The surface covered by this binder was a face of β-strands and adjoining loops, a mix of aromatic, aliphatic and polar side chains, on a DUF6265 domain-containing protein from Bacteroidota. The binder was a helical, 90-residue minibinder. All structures and binding effects here were computed estimates, which only experiments could confirm.

Target sequence: MNRFNTFFTLLLIAAATVSCQTPFRHNSALETLAPIEGVWEATGNTIFYEQWKLTPDSGYVGYAYSINNGTDTMFSEKLRIAQVDDSVYYQAIVHRQNQGRRVSFALVEYNKNHWVFENPAHDYPNRITYRIDENNRLYTRVENMEGKKVIEFSFRKINQ

Starting binder: MGEEFEKAISELIEALKRMIAESSNDIFRRQAGIALQLVYFIKNAGDDKEKKLEILEHAYEFVDFSQDIFGEPFEDLFDYLDELEEKINQ

Co-folded model of the target and the binder:
């Protein structure tokens, strides 16, 4: 009797089962994003904010917004950066008629102060870039896949 | 400012609100929201005509930039801005 063949067969079945249920590993790109946490005020002639907060799952929840007269929101957008399966995604959530719609952009390039998110299938934008310089200035850029139709914002971090 | 100014600026505000409500594109909504804020800055400048015109020039530049990306309905806003300018100068 060939015990090795029987054991190998059982291991293959067990391995396939374990592989289907294996939890995804934490993507360390999430920790590189820590500098985005805080309240960021756009520079220029408008009152526009991005706010980011670390969540317990090591992701981030964000808000992009402006207000008029201190009480009325002119627009607001809920944002998220989170791991889904093996990848990190930037997500824009637009609420319409009590429904959330989500557009996701995969993190395709990053380092300690620069992050590029892409969705080639989206109409516009296709690429979103966040960069923080040594003076704690945040720069954001959106564009199409050709690197055109560029919109850029710059922000300073406001004290708490 | 007069009754015609209030009508002109109210029509522009409503056009921008409609643009925001009807779009599912977050960048489009952001640009429309910033334009709406600039229009509220014009409204909130009180009777300071020179301040209103200064802010309006920024609004023209911003709308021109946004229509280069999105086309209509940002392009349609120029008629509203032209009317507003006329009423500010009256």

Each step mutated the running best, initially this starting binder. Step 1 was Q37->E in helix 2, where the glutamine packed against target T46, I47 and M74 and hydrogen-bonded to the backbone of I47 and I67. For binding the target, the mutation was predicted to be detrimental. Glutamate kept only the packing on I47, probably because a carboxylate cannot donate hydrogen bonds as an amide does and is costly to bury.

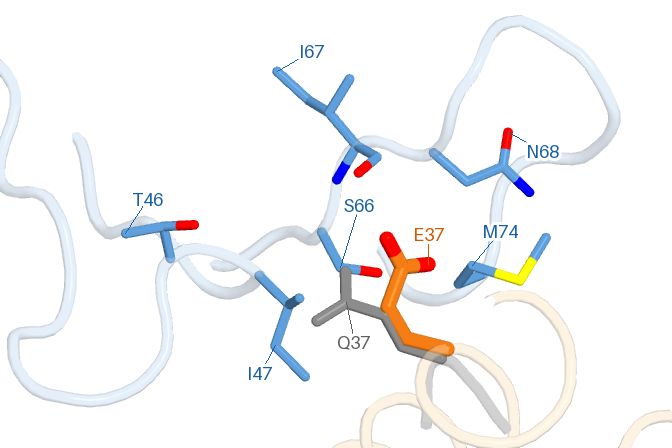
Q37->E beside target T46, I47, I67 and M74, with the old side chain gray, the new one orange and target residues blue. The close-ups each come from a single predicted structure, whose polar contacts are dashed; the description keeps to bonds found in a majority of the models.

Step 2 tried R29->K, also in helix 2, replacing an arginine that rested on target V94. The modelled binder was a far weaker hit than the running best and had no reliable docking position. Since lysine preserved the charge, arginine's reach or flat guanidinium group may have mattered.

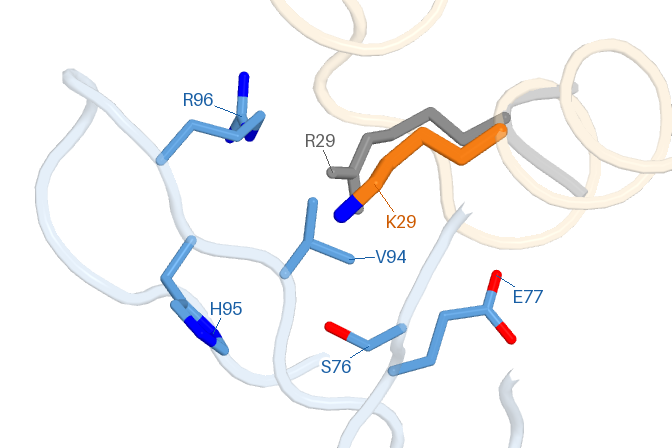
R29->K near target E77, V94 and R96.

Step 3 combined A21->D in helix 1 with I69->P in helix 3. The alanine grazed target R96, while the isoleucine packed on Y124, K149 and I151 and made a backbone hydrogen bond to K149. Predicted recognition of the target was much poorer, with no dependable binding mode. Proline could have disrupted the helix, but the two effects were not separated.

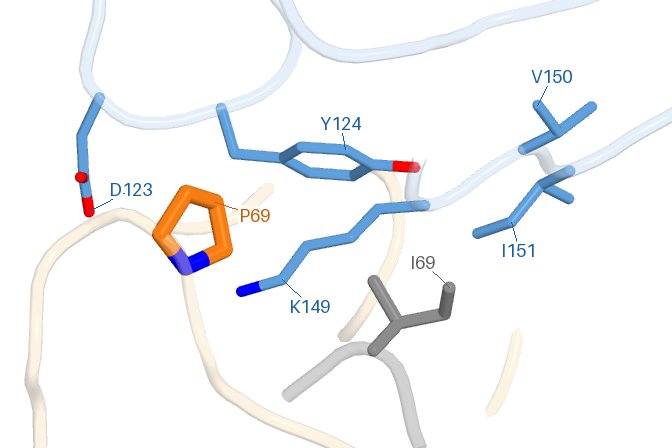
I69->P, laid onto the earlier design's pose, near target Y124, K149 and I151.

Step 4 made H58->Q in helix 3, where histidine only brushed target N45. The mutation was predicted to benefit binding and was carried forward. Glutamine both packed against N45 and hydrogen-bonded to it, suggesting that a flexible amide met this loop more easily than a rigid ring.

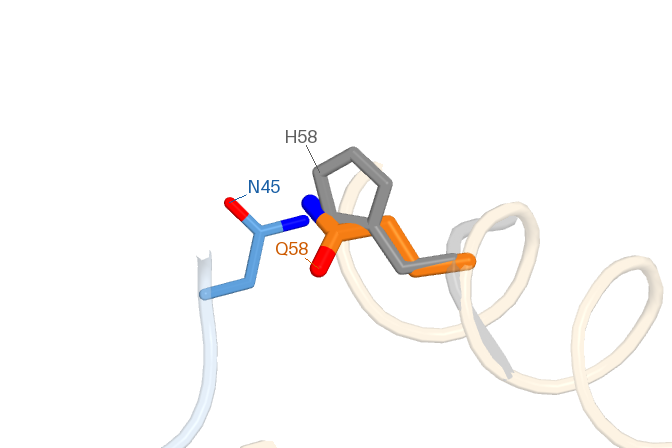
H58->Q beside target N45.

Step 5 was R29->E. In the running best, this arginine lay at the fringe of target F75, S76 and V94. The variant was a much weaker predicted hit, with glutamate just skimming F75 and V94. Those contacts did not explain the drop. Repulsion from nearby target E77 was possible, but the lysine result suggested a need for arginine itself.

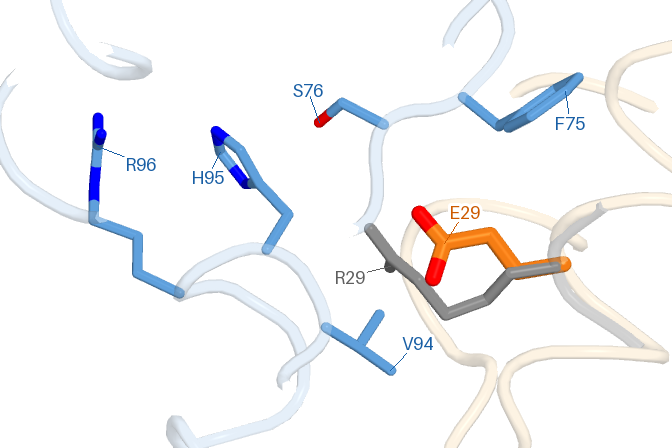
R29->E near target F75, S76 and V94.

Step 6 paired I20->V in helix 1 with F65->L in helix 3. The isoleucine hardly reached target M74, and the phenylalanine packed on I151. Modelled recognition was better, and both mutations joined the running best. Valine packed on target F75, leucine only grazed V150, and binder Q37 lost its packing on T46. Smaller hydrophobic side chains may have let the helices settle differently, though neither mutation could be credited alone.

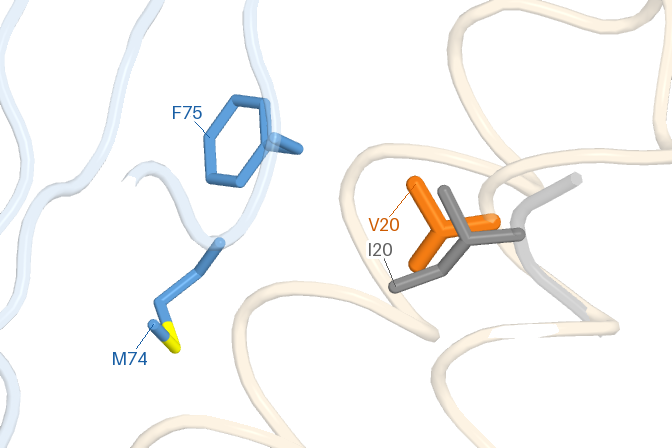
I20->V beside target M74 and F75.

Step 7 introduced D68->Q in helix 3, at a residue in marginal contact with target K149. Its computed effect on binding was neutral, and it was not kept. Glutamine stayed equally peripheral, so the negative charge apparently contributed little.

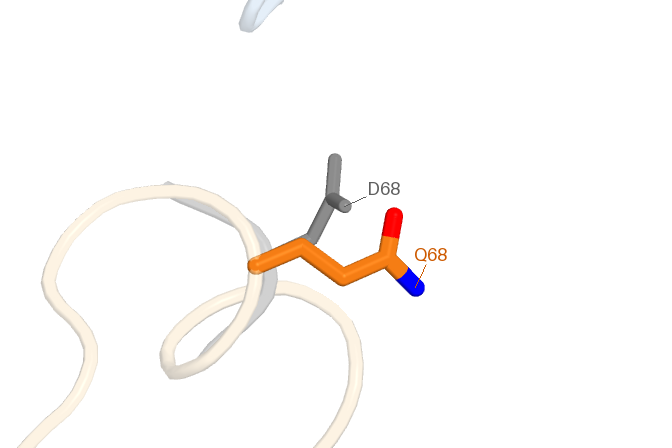
D68->Q, with no target residue close enough to draw.

Step 8 tested Q37->N. The glutamine now packed on target I47 and M74 and hydrogen-bonded to S66 and the I47 backbone. The variant was a comparable predicted hit and was not adopted. Asparagine traded the I47 backbone bond for bonds to N68 and the I67 backbone. Binder I34 gained target F75, while binder D26 and L38 lost A92 and T46, respectively. Either neutral amide seemed able to find partners here.

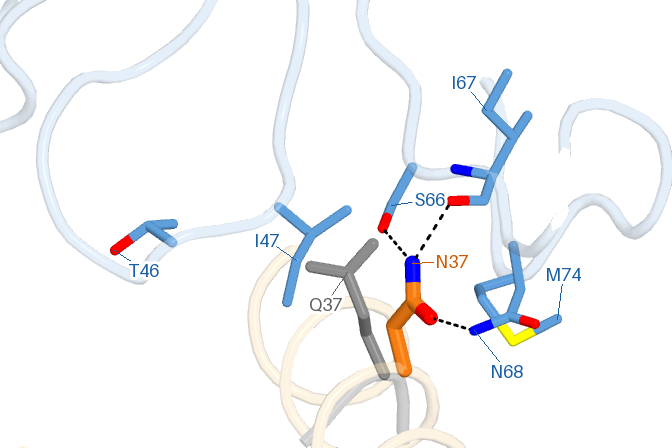
Q37->N among target I47, S66, I67, N68 and M74.

Step 9 changed two helix 3 neighbours, I69->L and F70->H. Both original residues packed on target Y124, and the isoleucine also on K149 and I151. Recognition was computed to be far poorer. Leucine held only Y124, histidine moved to D123, and binder Q58 lost its packing on N45. New contacts from binder I34 to F75 and binder F62 to F153 evidently did not compensate for the loosened grip around Y124.

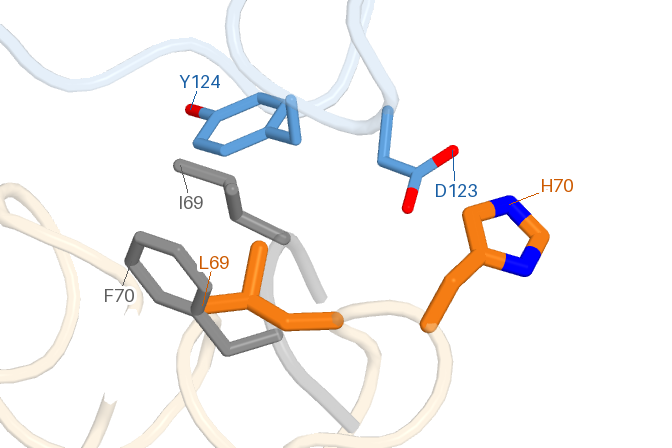
I69->L and F70->H near target D123 and Y124, with the old binder laid onto the new pose.

Step 10 put I34->Q together with Q37->N. The isoleucine, in helix 2, sat against target T46, F48 and F153, while Q37 engaged I47, S66 and M74. The pair was predicted to be detrimental to binding. Q34 hydrogen-bonded to T46 but lost F153, and N37 kept the bonds to S66 and the I47 backbone without the packing. As Q37->N alone was neutral, the likely cause was a polar group facing aromatic rings.

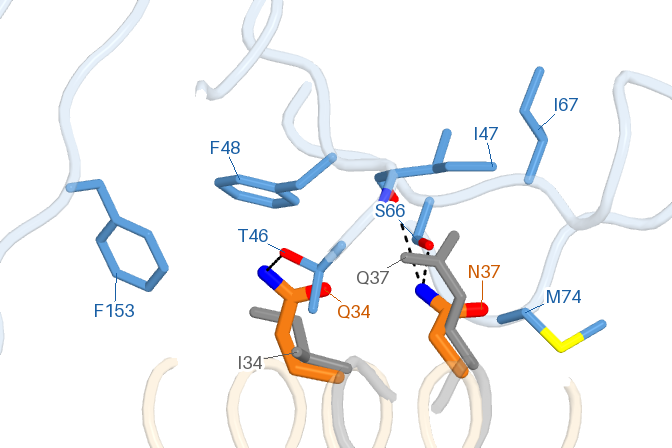
I34->Q and Q37->N near target T46, I47, F48, S66 and F153.

Step 11 was R30->Y in helix 2, where arginine formed a salt bridge with target E50 and lay against F75 and F153. The modelled binder was a weaker hit than the running best. Tyrosine packed on A64, F75, E77 and F153, and binder Q37 regained T46, but the salt bridge was gone. Extra packing apparently could not replace charge pairing.

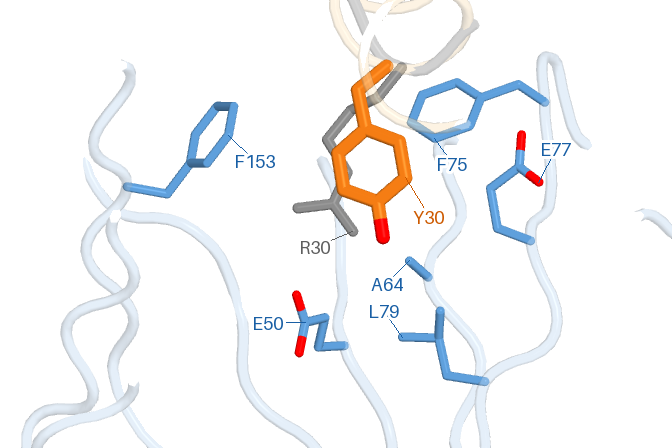
R30->Y among target E50, A64, F75, E77 and F153.

Step 12 made S24->N in the loop after helix 1, where serine lightly touched target V94 and R96. Predicted recognition was intact, and the running best stood. Asparagine merely brushed V94, consistent with a tolerant edge position.

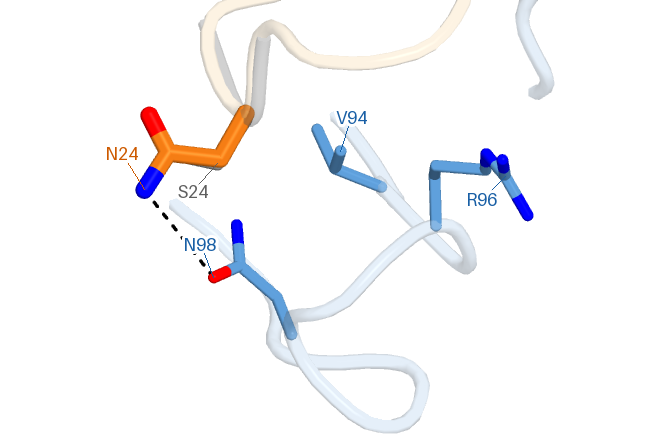
S24->N near target V94, R96 and N98.

Step 13 combined K7->L in helix 1 with Q37->N. The lysine had no lasting target contact, whereas the glutamine met I47, S66 and M74. The pair was computed to be neutral for binding and was left behind. Leucine made no steady contact either, N37 repeated its bonds to S66, N68 and the I67 backbone, and binder L38 again lost T46. Position 7 seemed to lie outside the interface.

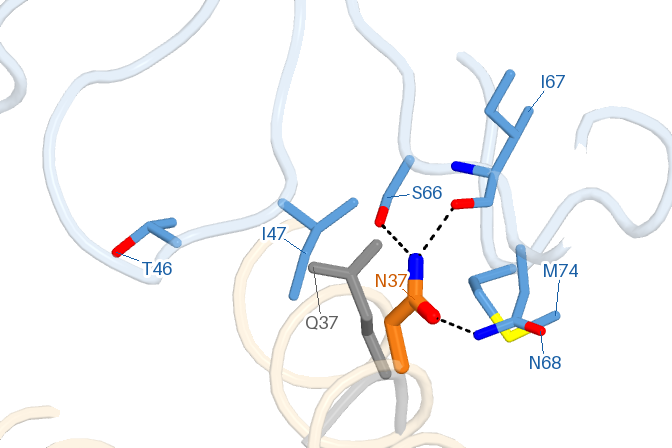
Q37->N with target T46, I47, S66, I67, N68 and M74.

Step 14 joined R30->Y to Q31->F, replacing the arginine paired with target E50 and a glutamine resting on I151. The variant was a far weaker predicted hit, with no trustworthy placement on the target. The drop exceeded that of R30->Y alone, so the adjacent second ring may have crowded the interface.

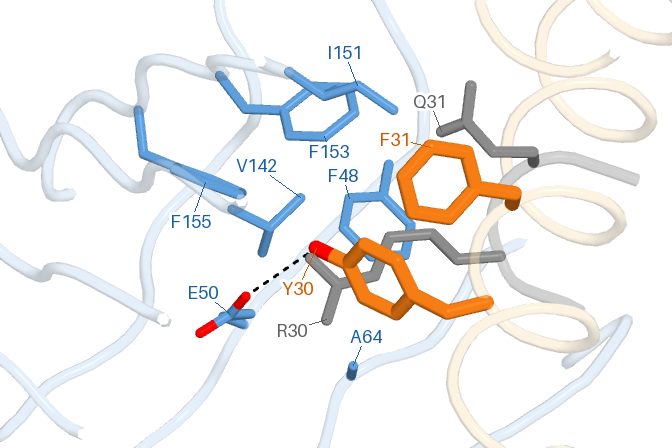
R30->Y and Q31->F near target F48, E50, I151 and F153.

Step 15 tried S23->N, at a loop serine that scarcely reached target R96. Modelled recognition was about the same, and the mutation was not retained. Asparagine had no persistent contact, while binder R29 gained packing on target H95. This serine probably contributed little.

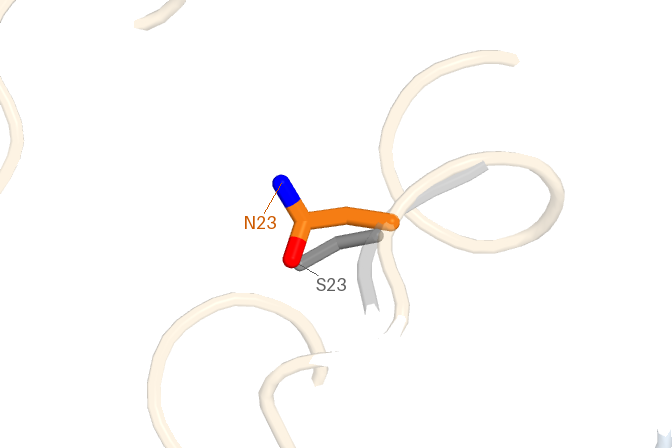
S23->N, with no target residue near enough to show.

Step 16 coupled V20->K with I27->A. The valine packed on target F75, and the isoleucine, in helix 2, nestled among Y124, P125 and V142. The pair was predicted to be strongly detrimental to binding. The binder shifted to a different pose, with lysine making no steady contact and alanine against target Q160. Losing two hydrophobic contacts probably unseated it, though their shares were unresolved.

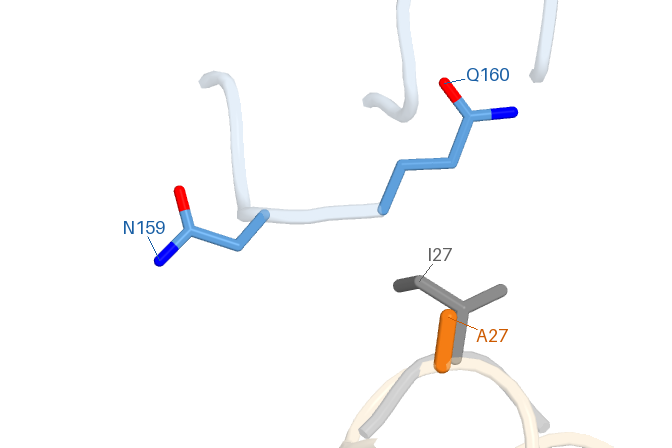
I27->A near target N159 and Q160, with the old binder laid onto the new pose.

The best design overall came from step 6 and carried I20->V, H58->Q and F65->L. It had a confidently modelled interface and was predicted to bind far better than the start.

Final binder: MGEEFEKAISELIEALKRMVAESSNDIFRRQAGIALQLVYFIKNAGDDKEKKLEILEQAYEFVDLSQDIFGEPFEDLFDYLDELEEKINQ

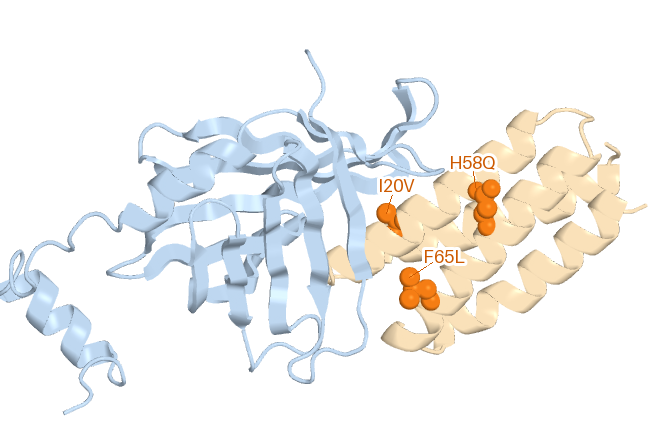
The final complex, with the target pale blue, the binder pale orange and side chains differing from the start as orange spheres.

The predictions favored an interface carried by binder helix 2, with arginines at 29 and 30 forming salt bridges in the final model to target E77 and E50, respectively. They favored a neutral amide at 37, beside target S66 and the I47 loop, and glutamine at 58 against target N45. The hydrophobic support, varied only in paired mutations, came from binder I27 on target Y124, P125 and V142, binder I34 on F48 and F153, binder I69 and F70 around Y124, and binder V20 on F75. Binder positions 7, 23, 24 and 68 tolerated the changes tried.

The models argued against lysine or glutamate at 29, tyrosine at 30 (especially with phenylalanine at 31), an acid at 37 and probably a polar residue at 34. They also disfavored every paired change that disturbed the binder's packing around target Y124.